Engineer: The target is a PhiE125 gp8 family phage protein from Alphaproteobacteria, possibly a single domain of it, and the binder is a 94-residue minibinder.

Target sequence: MSGIVTLVPPQDRAVTLEEARQQLRLDAHDEDMLLAVHLDAAQAELERLADLRLCPQALAMVLDAWPDEITVPVRPVTIAAITYTATGGATVTLPEAAYVARARHGFVRIRPAAGTSWPTLAPDGQITITLSAGFAEGHPDLAIARAAILVKTASLFENREGAGCLAFDTLVNQLAARWV

Starting binder: SRERVEEYIERVMEAVERLGASWRAIEIILFLIVLVFDEGERYADELEEVIEAFERGDYESFLRSLDRLIDKIGERDPEAYDQLKREVEALRAQ

Predicted starting complex, target first:
Amino acid sequence: MSGIVTLVPPQDRAVTLEEARQQLRLDAHDEDMLLAVHLDAAQAELERLADLRLCPQALAMVLDAWPDEITVPVRPVTIAAITYTATGGATVTLPEAAYVARARHGFVRIRPAAGTSWPTLAPDGQITITLSAGFAEGHPDLAIARAAILVKTASLFENREGAGCLAFDTLVNQLAARWV
Amino acid sequence: SRERVEEYIERVMEAVERLGASWRAIEIILFLIVLVFDEGERYADELEEVIEAFERGDYESFLRSLDRLIDKIGERDPEAYDQLKREVEALRAQ
């Protein structure tokens, strides 16, 4: 069983409450709670649809066994460390030379270094891949994501039922990983 | 290209911050930016006219250039035309 857990949450939203209030021309006091709900919903939906983590944060991917190849199912990420429970119960950090990480279609894939295999995992041991996630400030994809979040938030706020949010869907498609 | 799409989006969002705008107009423009660059920049000049009018706050020129762009898209994509015309009609009703 594998999963992603958040170790250090992002410090802020991709679009701050202040930015959204200003851009949507809303009364700051009366609608802040509703606005925050819509911003969080829009960002969460975008991140789910495009397999993204927009804002700098630390994650862990926890595994119960070594697969032949580890695929990190969120992006963008870099590998901070890989640790595992060695035989005898000690936590061991893999040296960077022990594995190769390559991105394919935006997703990082990790294999043992050429000609090697993963080390032996203790019975009931686990593997932890520590990740740095999120876009650097000024990244063009973050700009596209912020626009998508704002337009979706505005749509939710205006209660435009039935029409959907054409711009949101279109922008999310621009951000999505390409199929090959 | 992704970089060209991002550049236009940044221009629009900067103009919105400075001038304010109807979110219907913003949604139409954002959709058009992506659509135009998916067509290999076939309508890039027409899009530039729309964005320049929007950046100036010249609403009459914006609507005229928007209609021209939508009409030109509609010559090749009737479904997009119908959708865009509905959105512009809703915009004008504001």
């Amino acid at each position: 069983m594998s999963g992603i857990v958040t170790l250090v949450p992002p410090q802020d939203r991709a679009v701050t409450l202040e930015e959204a209030r200003q851009q949507l021309r809303l009364d700051a006091h009366d609608e802040d709670m509703l606005l925050a709900v819509h911003l969080d919903a829009a960002q969460a939906e975008l991140e789910r649809l495009a397999d993204l983590r927009l804002c700098p944060q630390a994650l862990a991917m926890v595994l119960d066994a070594w697969p032949d190849e580890i695929t990190v199912p969120v992006r963008p990420v870099t590998i901070a460390a890989i640790t595992y429970t060695a035989t005898g119960g000690a936590t061991v950090t893999l040296p960077e030379a022990a594995y190769v990480a390559r991105a394919r279609h935006g997703f990082v894939r990790i294999r043992p270094a050429a000609g090697t295999s993963w080390p032996t995992l203790a019975p009931d041991g686990q593997i932890t891949i520590t990740l740095s996630a999120g876009f650097a400030e000024g990244h063009p994809d973050l700009a596209i994501a912020r626009a998508a979040i704002l337009v979706k938030t505005a749509s939710l706020f205006e209660n435009r039922e039935g029409a959907g949010c054409l711009a949101f869907d279109t922008l999310v498609n621009q951000l999505a990983a390409r199929w090959v | 290209s992704r970089e060209r799409v991002e550049e236009y989006i940044e221009r629009v969002m900067e103009a919105v911050e400075r001038l304010g705008a109807s979110w219907r107009a913003i949604e139409i423009i954002l959709f058009l930016i992506v659509l135009v660059f998916d067509e290999g920049e076939r309508y890039a000049d027409e899009l530039e006219e729309v964005i320049e009018a929007f950046e100036r706050g010249d609403y009459e020129s914006f609507l005229r250039s928007l209609d021209r762009l939508i009409d030109k898209i509609g010559e090749r994509d009737p479904e997009a035309y119908d959708q865009l015309k509905r959105e512009v009609e809703a915009l004008r009703a504001q």

What is the site like?

Analyst: It is mostly helical, with nonpolar target residues such as Ile144, Leu150, Val151 and Leu171, while loops contribute Arg25, Arg160, Cys165 and Leu166. The binder meets it mainly with helices 1 and 2. All structures and binding outcomes here are computed, not measured.

Engineer: In helix 2, the binder's Phe31 rests on target Leu166 and Thr170, and Asp38 grazes target Gln174. Is F31R/D38R bad news for binding?

Analyst: Yes, predicted binding is far worse, with no reliable pose. Putting a charge against Leu166 may be costly, but either mutation could be responsible.

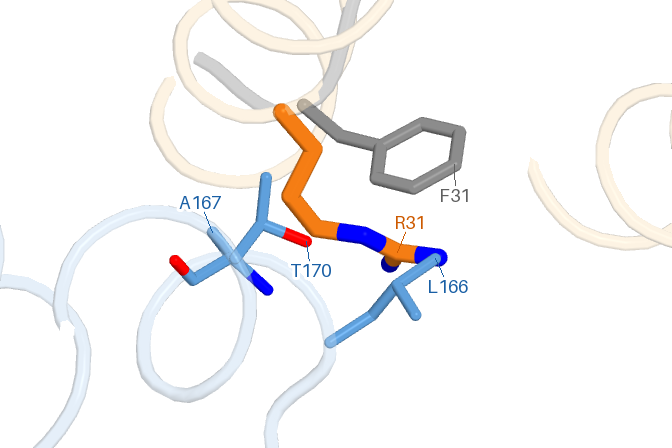
F31R laid onto the earlier pose near Leu166 and Thr170, with the old side chain gray, the new one orange and target residues blue. Dashes in these pictures mark polar contacts in a single prediction; the text follows the consensus of the predictions, so the two can differ.

Engineer: The binder's Trp23, also in helix 2, lies against target Gln23, Leu24, Leu150, Val151 and Ala154. Is W23L likely to hurt?

Analyst: Yes, severely, in the prediction, and no convincing complex forms. Leucine is hydrophobic too, but probably too small to span the patch that the indole ring covers.

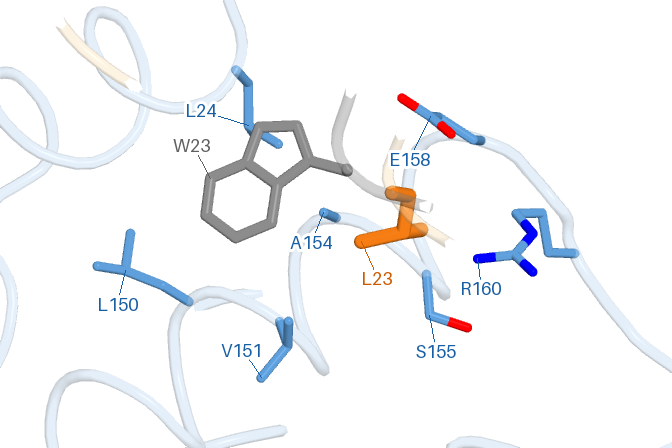
W23L near target Leu24, Leu150, Val151 and Ala154.

Engineer: In helix 1, the binder's Ile9 contacts target Ile144, and Met13 brushes target Gln23 and Leu150. Rate I9V/M13V: helps, hurts or neutral?

Analyst: It hurts modelled binding badly, leaving the pose uncertain. Two shorter side chains may loosen the packing, and valine is a poorer helix former, though their effects cannot be separated.

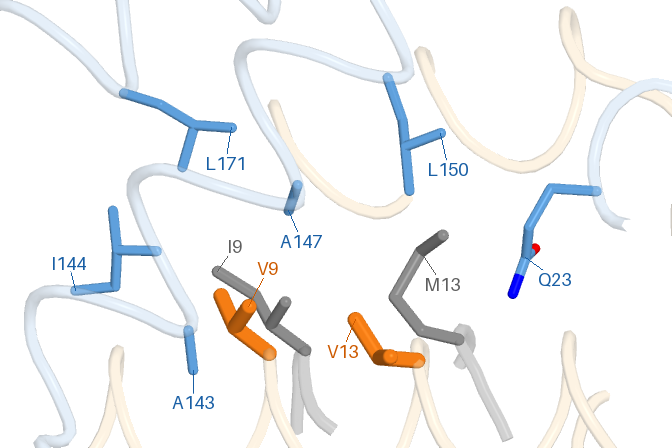
I9V/M13V near target Gln23, Ile144 and Leu150.

Engineer: The binder's Glu6 sits on target Pro140 and Ala143, and Arg24 is near the like-charged target Arg160. True or false: E6Q/R24K binds less tightly than the incumbent, our best design so far.

Analyst: False; predicted binding is roughly equal. Gln6 keeps both contacts, which suggests they need no charge, and Lys24 has no lasting partner. The starting design stays.

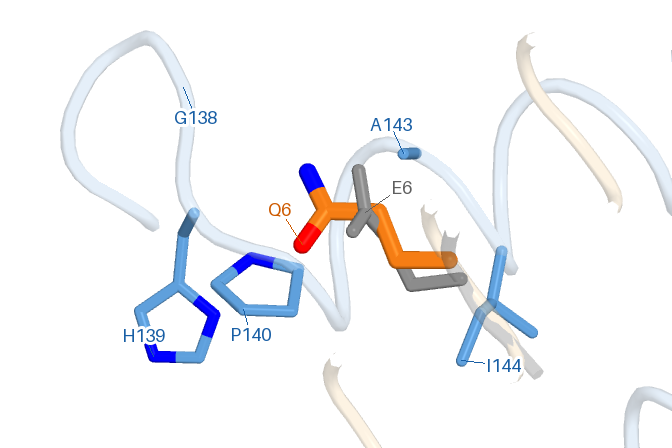
E6Q near target Pro140 and Ala143.

Engineer: The backbone of binder Glu17, in helix 1, hydrogen-bonds to target Arg25. Does E17D lose or gain affinity?

Analyst: Neither, by the prediction, so it is not kept. Asp17 makes the same bond, as one might expect when the main chain supplies it.

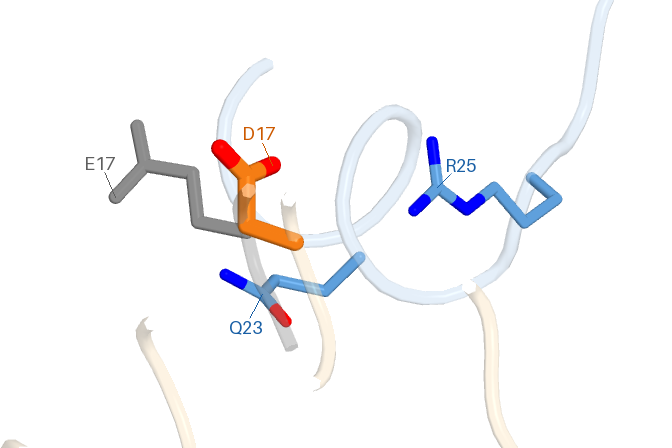
E17D near target Gln23 and Arg25.

Engineer: Back to binder Phe31, on target Leu166 and Thr170. Is F31Y bad news?

Analyst: No, it is good news for predicted binding, and this design becomes the incumbent. Tyr31 keeps the same partners. Its ring preserves the packing and its hydroxyl may suit a partly polar edge, but the contacts do not explain the gain.

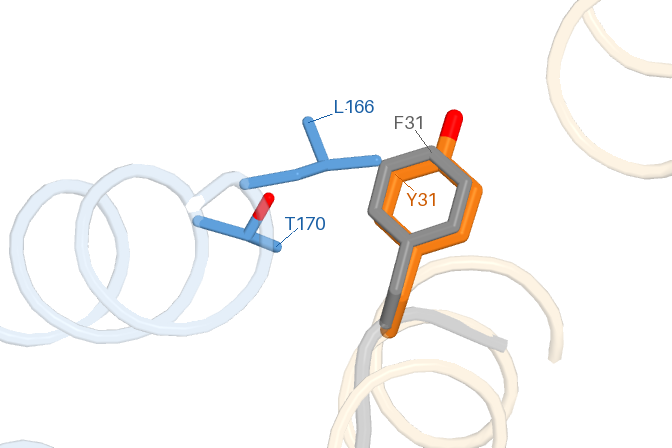
F31Y beside target Leu166 and Thr170.

Engineer: In helix 2, binder Glu27 touches target Val151, Cys165 and Ala167 and forms a salt bridge with Arg160. Will E27D hurt the interaction?

Analyst: No, it should help, and it joins F31Y in the incumbent. Asp27 nestles against Val151, Cys165 and Leu166 and hydrogen-bonds to the target backbone at Leu166 and Ala167. The shorter side chain probably positions its carboxylate well for the amide groups where the loop turns into a helix.

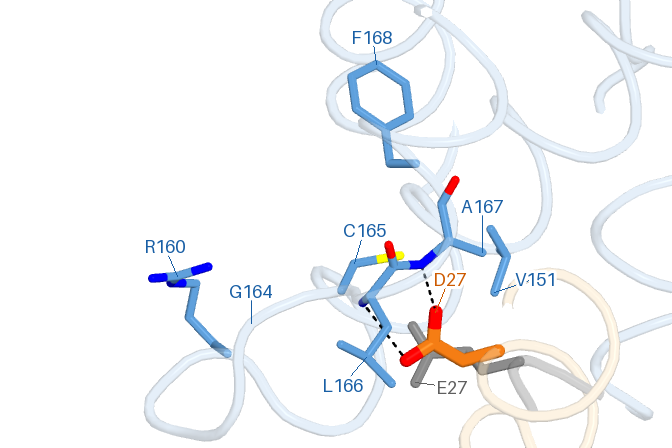
E27D near target Val151, Arg160, Leu166 and Ala167.

Engineer: Rate D27W, which replaces that aspartate and its bonds to the target backbone.

Analyst: It hurts predicted binding greatly. The binder adopts a different pose, with Trp27 hydrogen-bonding to target Gln23 and lying on Leu150, Val151 and Ala154. The bulky ring presumably cannot fit the aspartate's niche or replace its bonds.

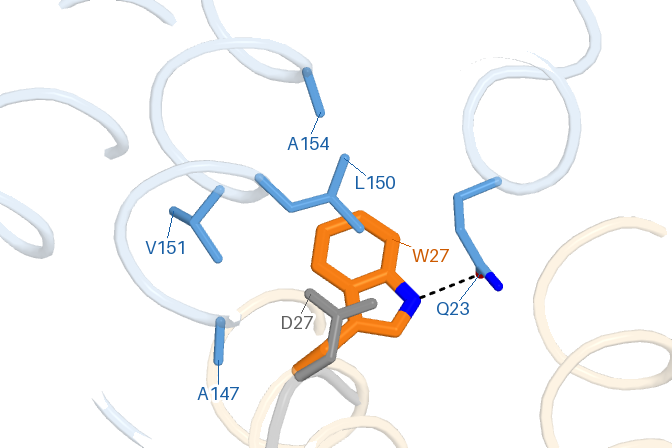
D27W near target Gln23, Leu150, Val151 and Ala154, with the old binder laid onto the new pose.

Engineer: Binder Glu87, in helix 5, leans on target Leu166. True or false: E87I binds less tightly than the incumbent.

Analyst: False; computed binding is about level, so Glu87 stays. Ile87 also touches Leu166, but extra hydrophobicity seems to add little there.

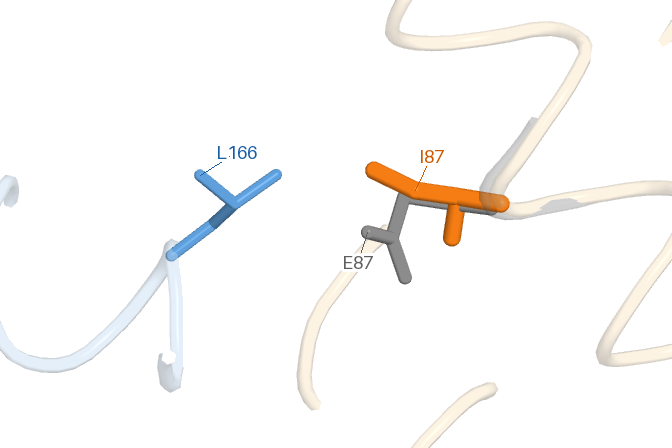
E87I beside target Leu166.

Engineer: Binder Arg18 only skims target Arg25, and Arg24 now has no steady partner. Does R18Q/R24Q lose or gain affinity?

Analyst: Neither is predicted, and the incumbent stands. The glutamines are just as detached, so these two positive charges appear to matter little.

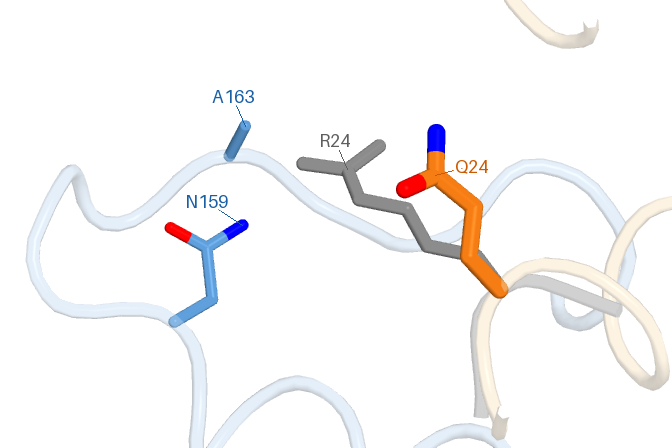
R24Q near target Asn159 and Ala163.

Engineer: Binder Glu6 now contacts target Pro140 and Ile144, close to the like-charged Asp141. Is E6W bad news?

Analyst: Neither good nor bad in the model, and it is left behind. Trp6 covers the same two residues and removes the charge pairing, while binder Arg2 loses touch with Ile144. As with glutamine, the position looks tolerant.

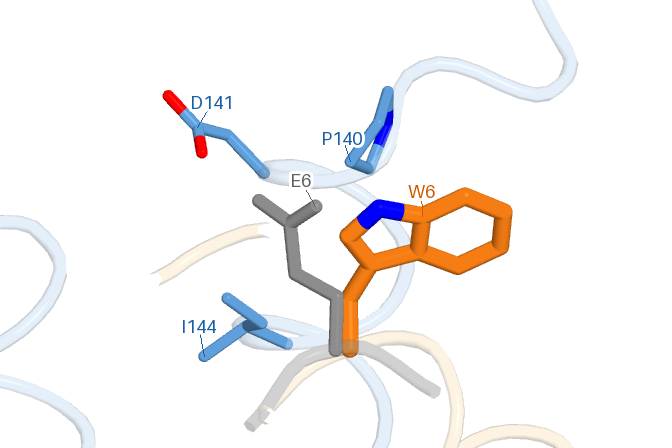
E6W near target Pro140, Asp141 and Ile144.

Engineer: Binder Leu30, in helix 2, fits against target Ala147 and Leu171. Is L30Y likely to hurt?

Analyst: No, the predicted interaction stays about the same, and Leu30 remains. Tyr30 keeps both partners, so there seems to be room for a ring but no reward for it.

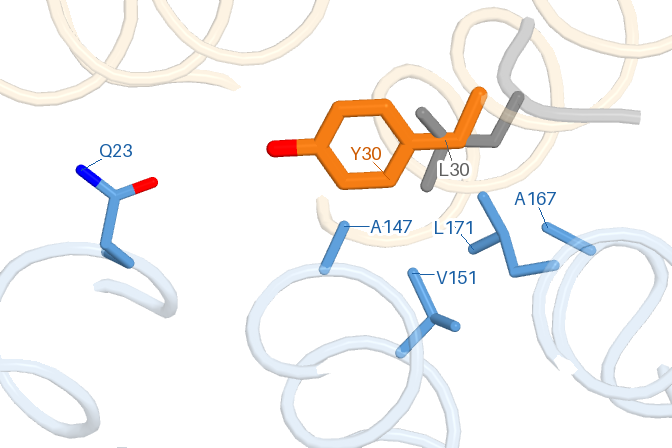
L30Y near target Ala147 and Leu171.

Engineer: Binder Leu19 makes a backbone hydrogen bond to target Arg25, and Arg24 is still unpartnered. Rate L19V/R24E.

Analyst: Neutral for predicted binding, and not carried forward. Val19 loses the bond. Glu24 reaches target Arg160 but also nears the negative Glu158, so attraction and repulsion may cancel.

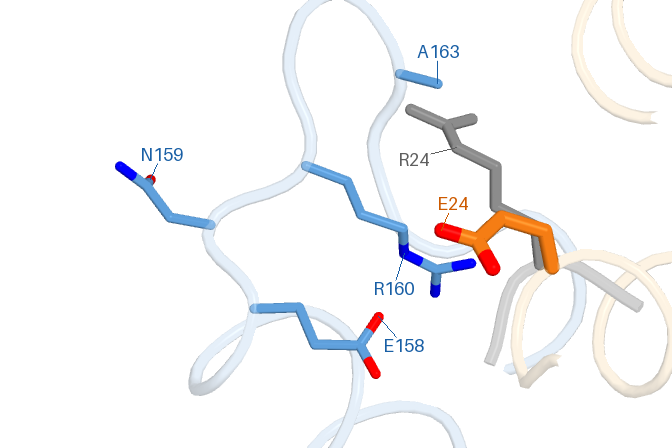
R24E near target Glu158 and Arg160.

Engineer: Binder Arg2, in the opening loop, forms a salt bridge with target Asp141, touches Ile144, bonds to the Gln174 backbone and sits near the like-charged Arg178. Binder Val16 rests on target Gln23. True or false: R2D/V16Q binds less tightly than the incumbent.

Analyst: False; it is predicted to bind more tightly and becomes the incumbent. Asp2 trades those contacts for a hydrogen bond from its backbone to Arg178, and binder Glu6 gains a salt bridge with that arginine. Gln16 only brushes target Gln23 and Arg25. Better charge matching around Arg178 is a plausible reason, though neither mutation is seen alone.

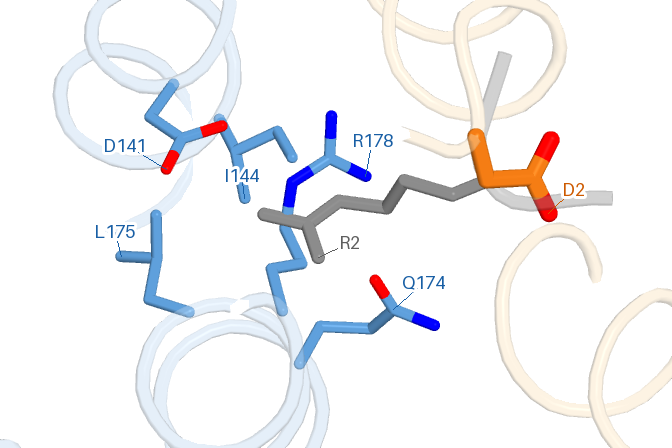
R2D near target Asp141, Gln174 and Arg178.

Engineer: Binder Asp27 now has a salt bridge with target Arg160 as well as its bonds to Leu166 and Ala167. Does D27V lose or gain affinity?

Analyst: It loses a great deal of predicted affinity, and no dependable pose remains. Valine is similar in size but cannot accept hydrogen bonds. Together with tryptophan, it suggests that the carboxylate is what counts.

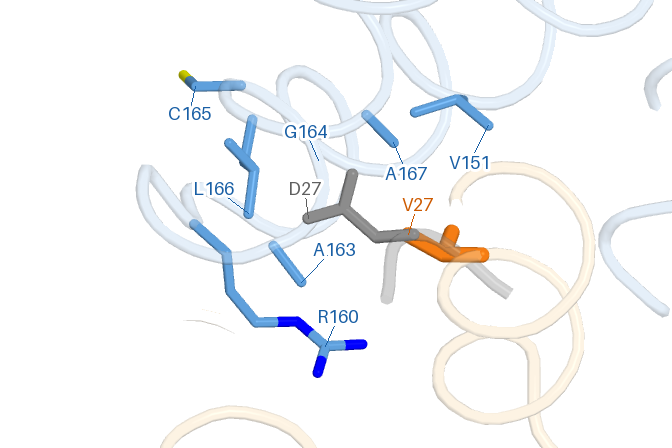
D27V near target Arg160, Leu166 and Ala167.

Engineer: Binder Glu17 bonds through its backbone to target Arg25, and Leu30 now touches target Val151 and Leu171. Is E17Q/L30T bad news?

Analyst: Yes, predicted binding is worse. Gln17 keeps its bond and adds contacts with target Gln22 and Gln23. Thr30 leaves Val151 and touches Ala167, Thr170 and Leu171, while binder Asp2 and Glu6 both lose Arg178. A small polar residue may suit this nonpolar patch less than leucine or tyrosine does, but the blame could be shared.

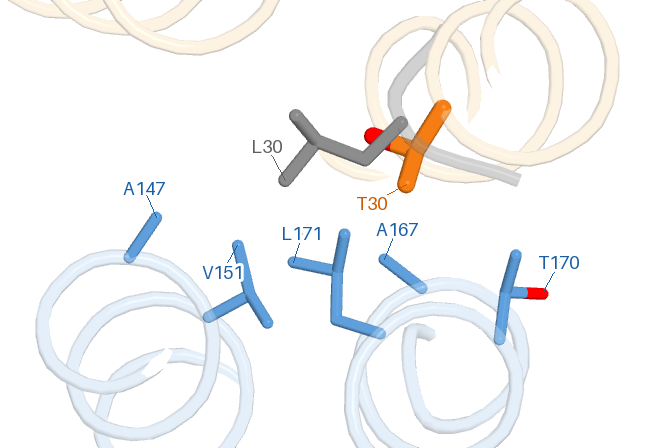
L30T near target Val151, Ala167, Thr170 and Leu171.

Engineer: Which design is best overall?

Analyst: The one carrying R2D/V16Q/E27D/F31Y. It is predicted to bind far better than the start, with a confidently modelled interface.

Final binder: SDERVEEYIERVMEAQERLGASWRAIDIILYLIVLVFDEGERYADELEEVIEAFERGDYESFLRSLDRLIDKIGERDPEAYDQLKREVEALRAQ

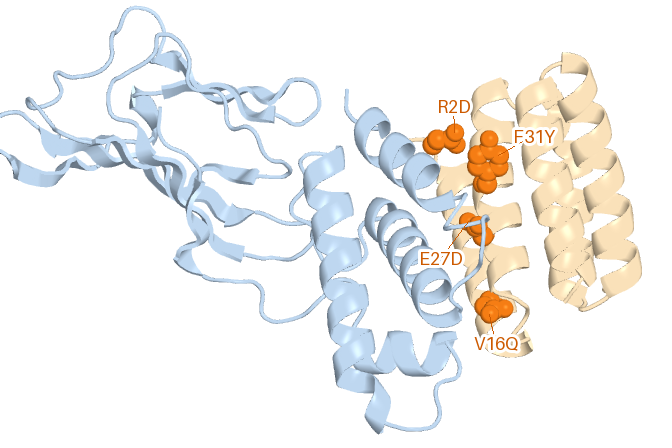
The whole final complex, with the target pale blue, the binder pale orange and side chains that differ from the start as orange spheres.

Engineer: What does this target want from a binder?

Analyst: The predictions favor an interface built on helix 2: tryptophan at binder position 23 over target Leu24, Leu150, Val151 and Ala154, a short acid at 27 for the backbone of Leu166 and Ala167, and tyrosine at 31 on Leu166 and Thr170. With less certainty, since the evidence includes paired mutations, they favor sizeable hydrophobic side chains at 9, 13 and 30, and Asp2 near target Arg178 together with Gln16. Positions 18, 24 and 87 look permissive, as does 6 before it pairs with Arg178. Avoid shrinking Trp23 or making 27 hydrophobic, and be wary of shortening 9 and 13 together, threonine at 30, or arginines at 31 and 38.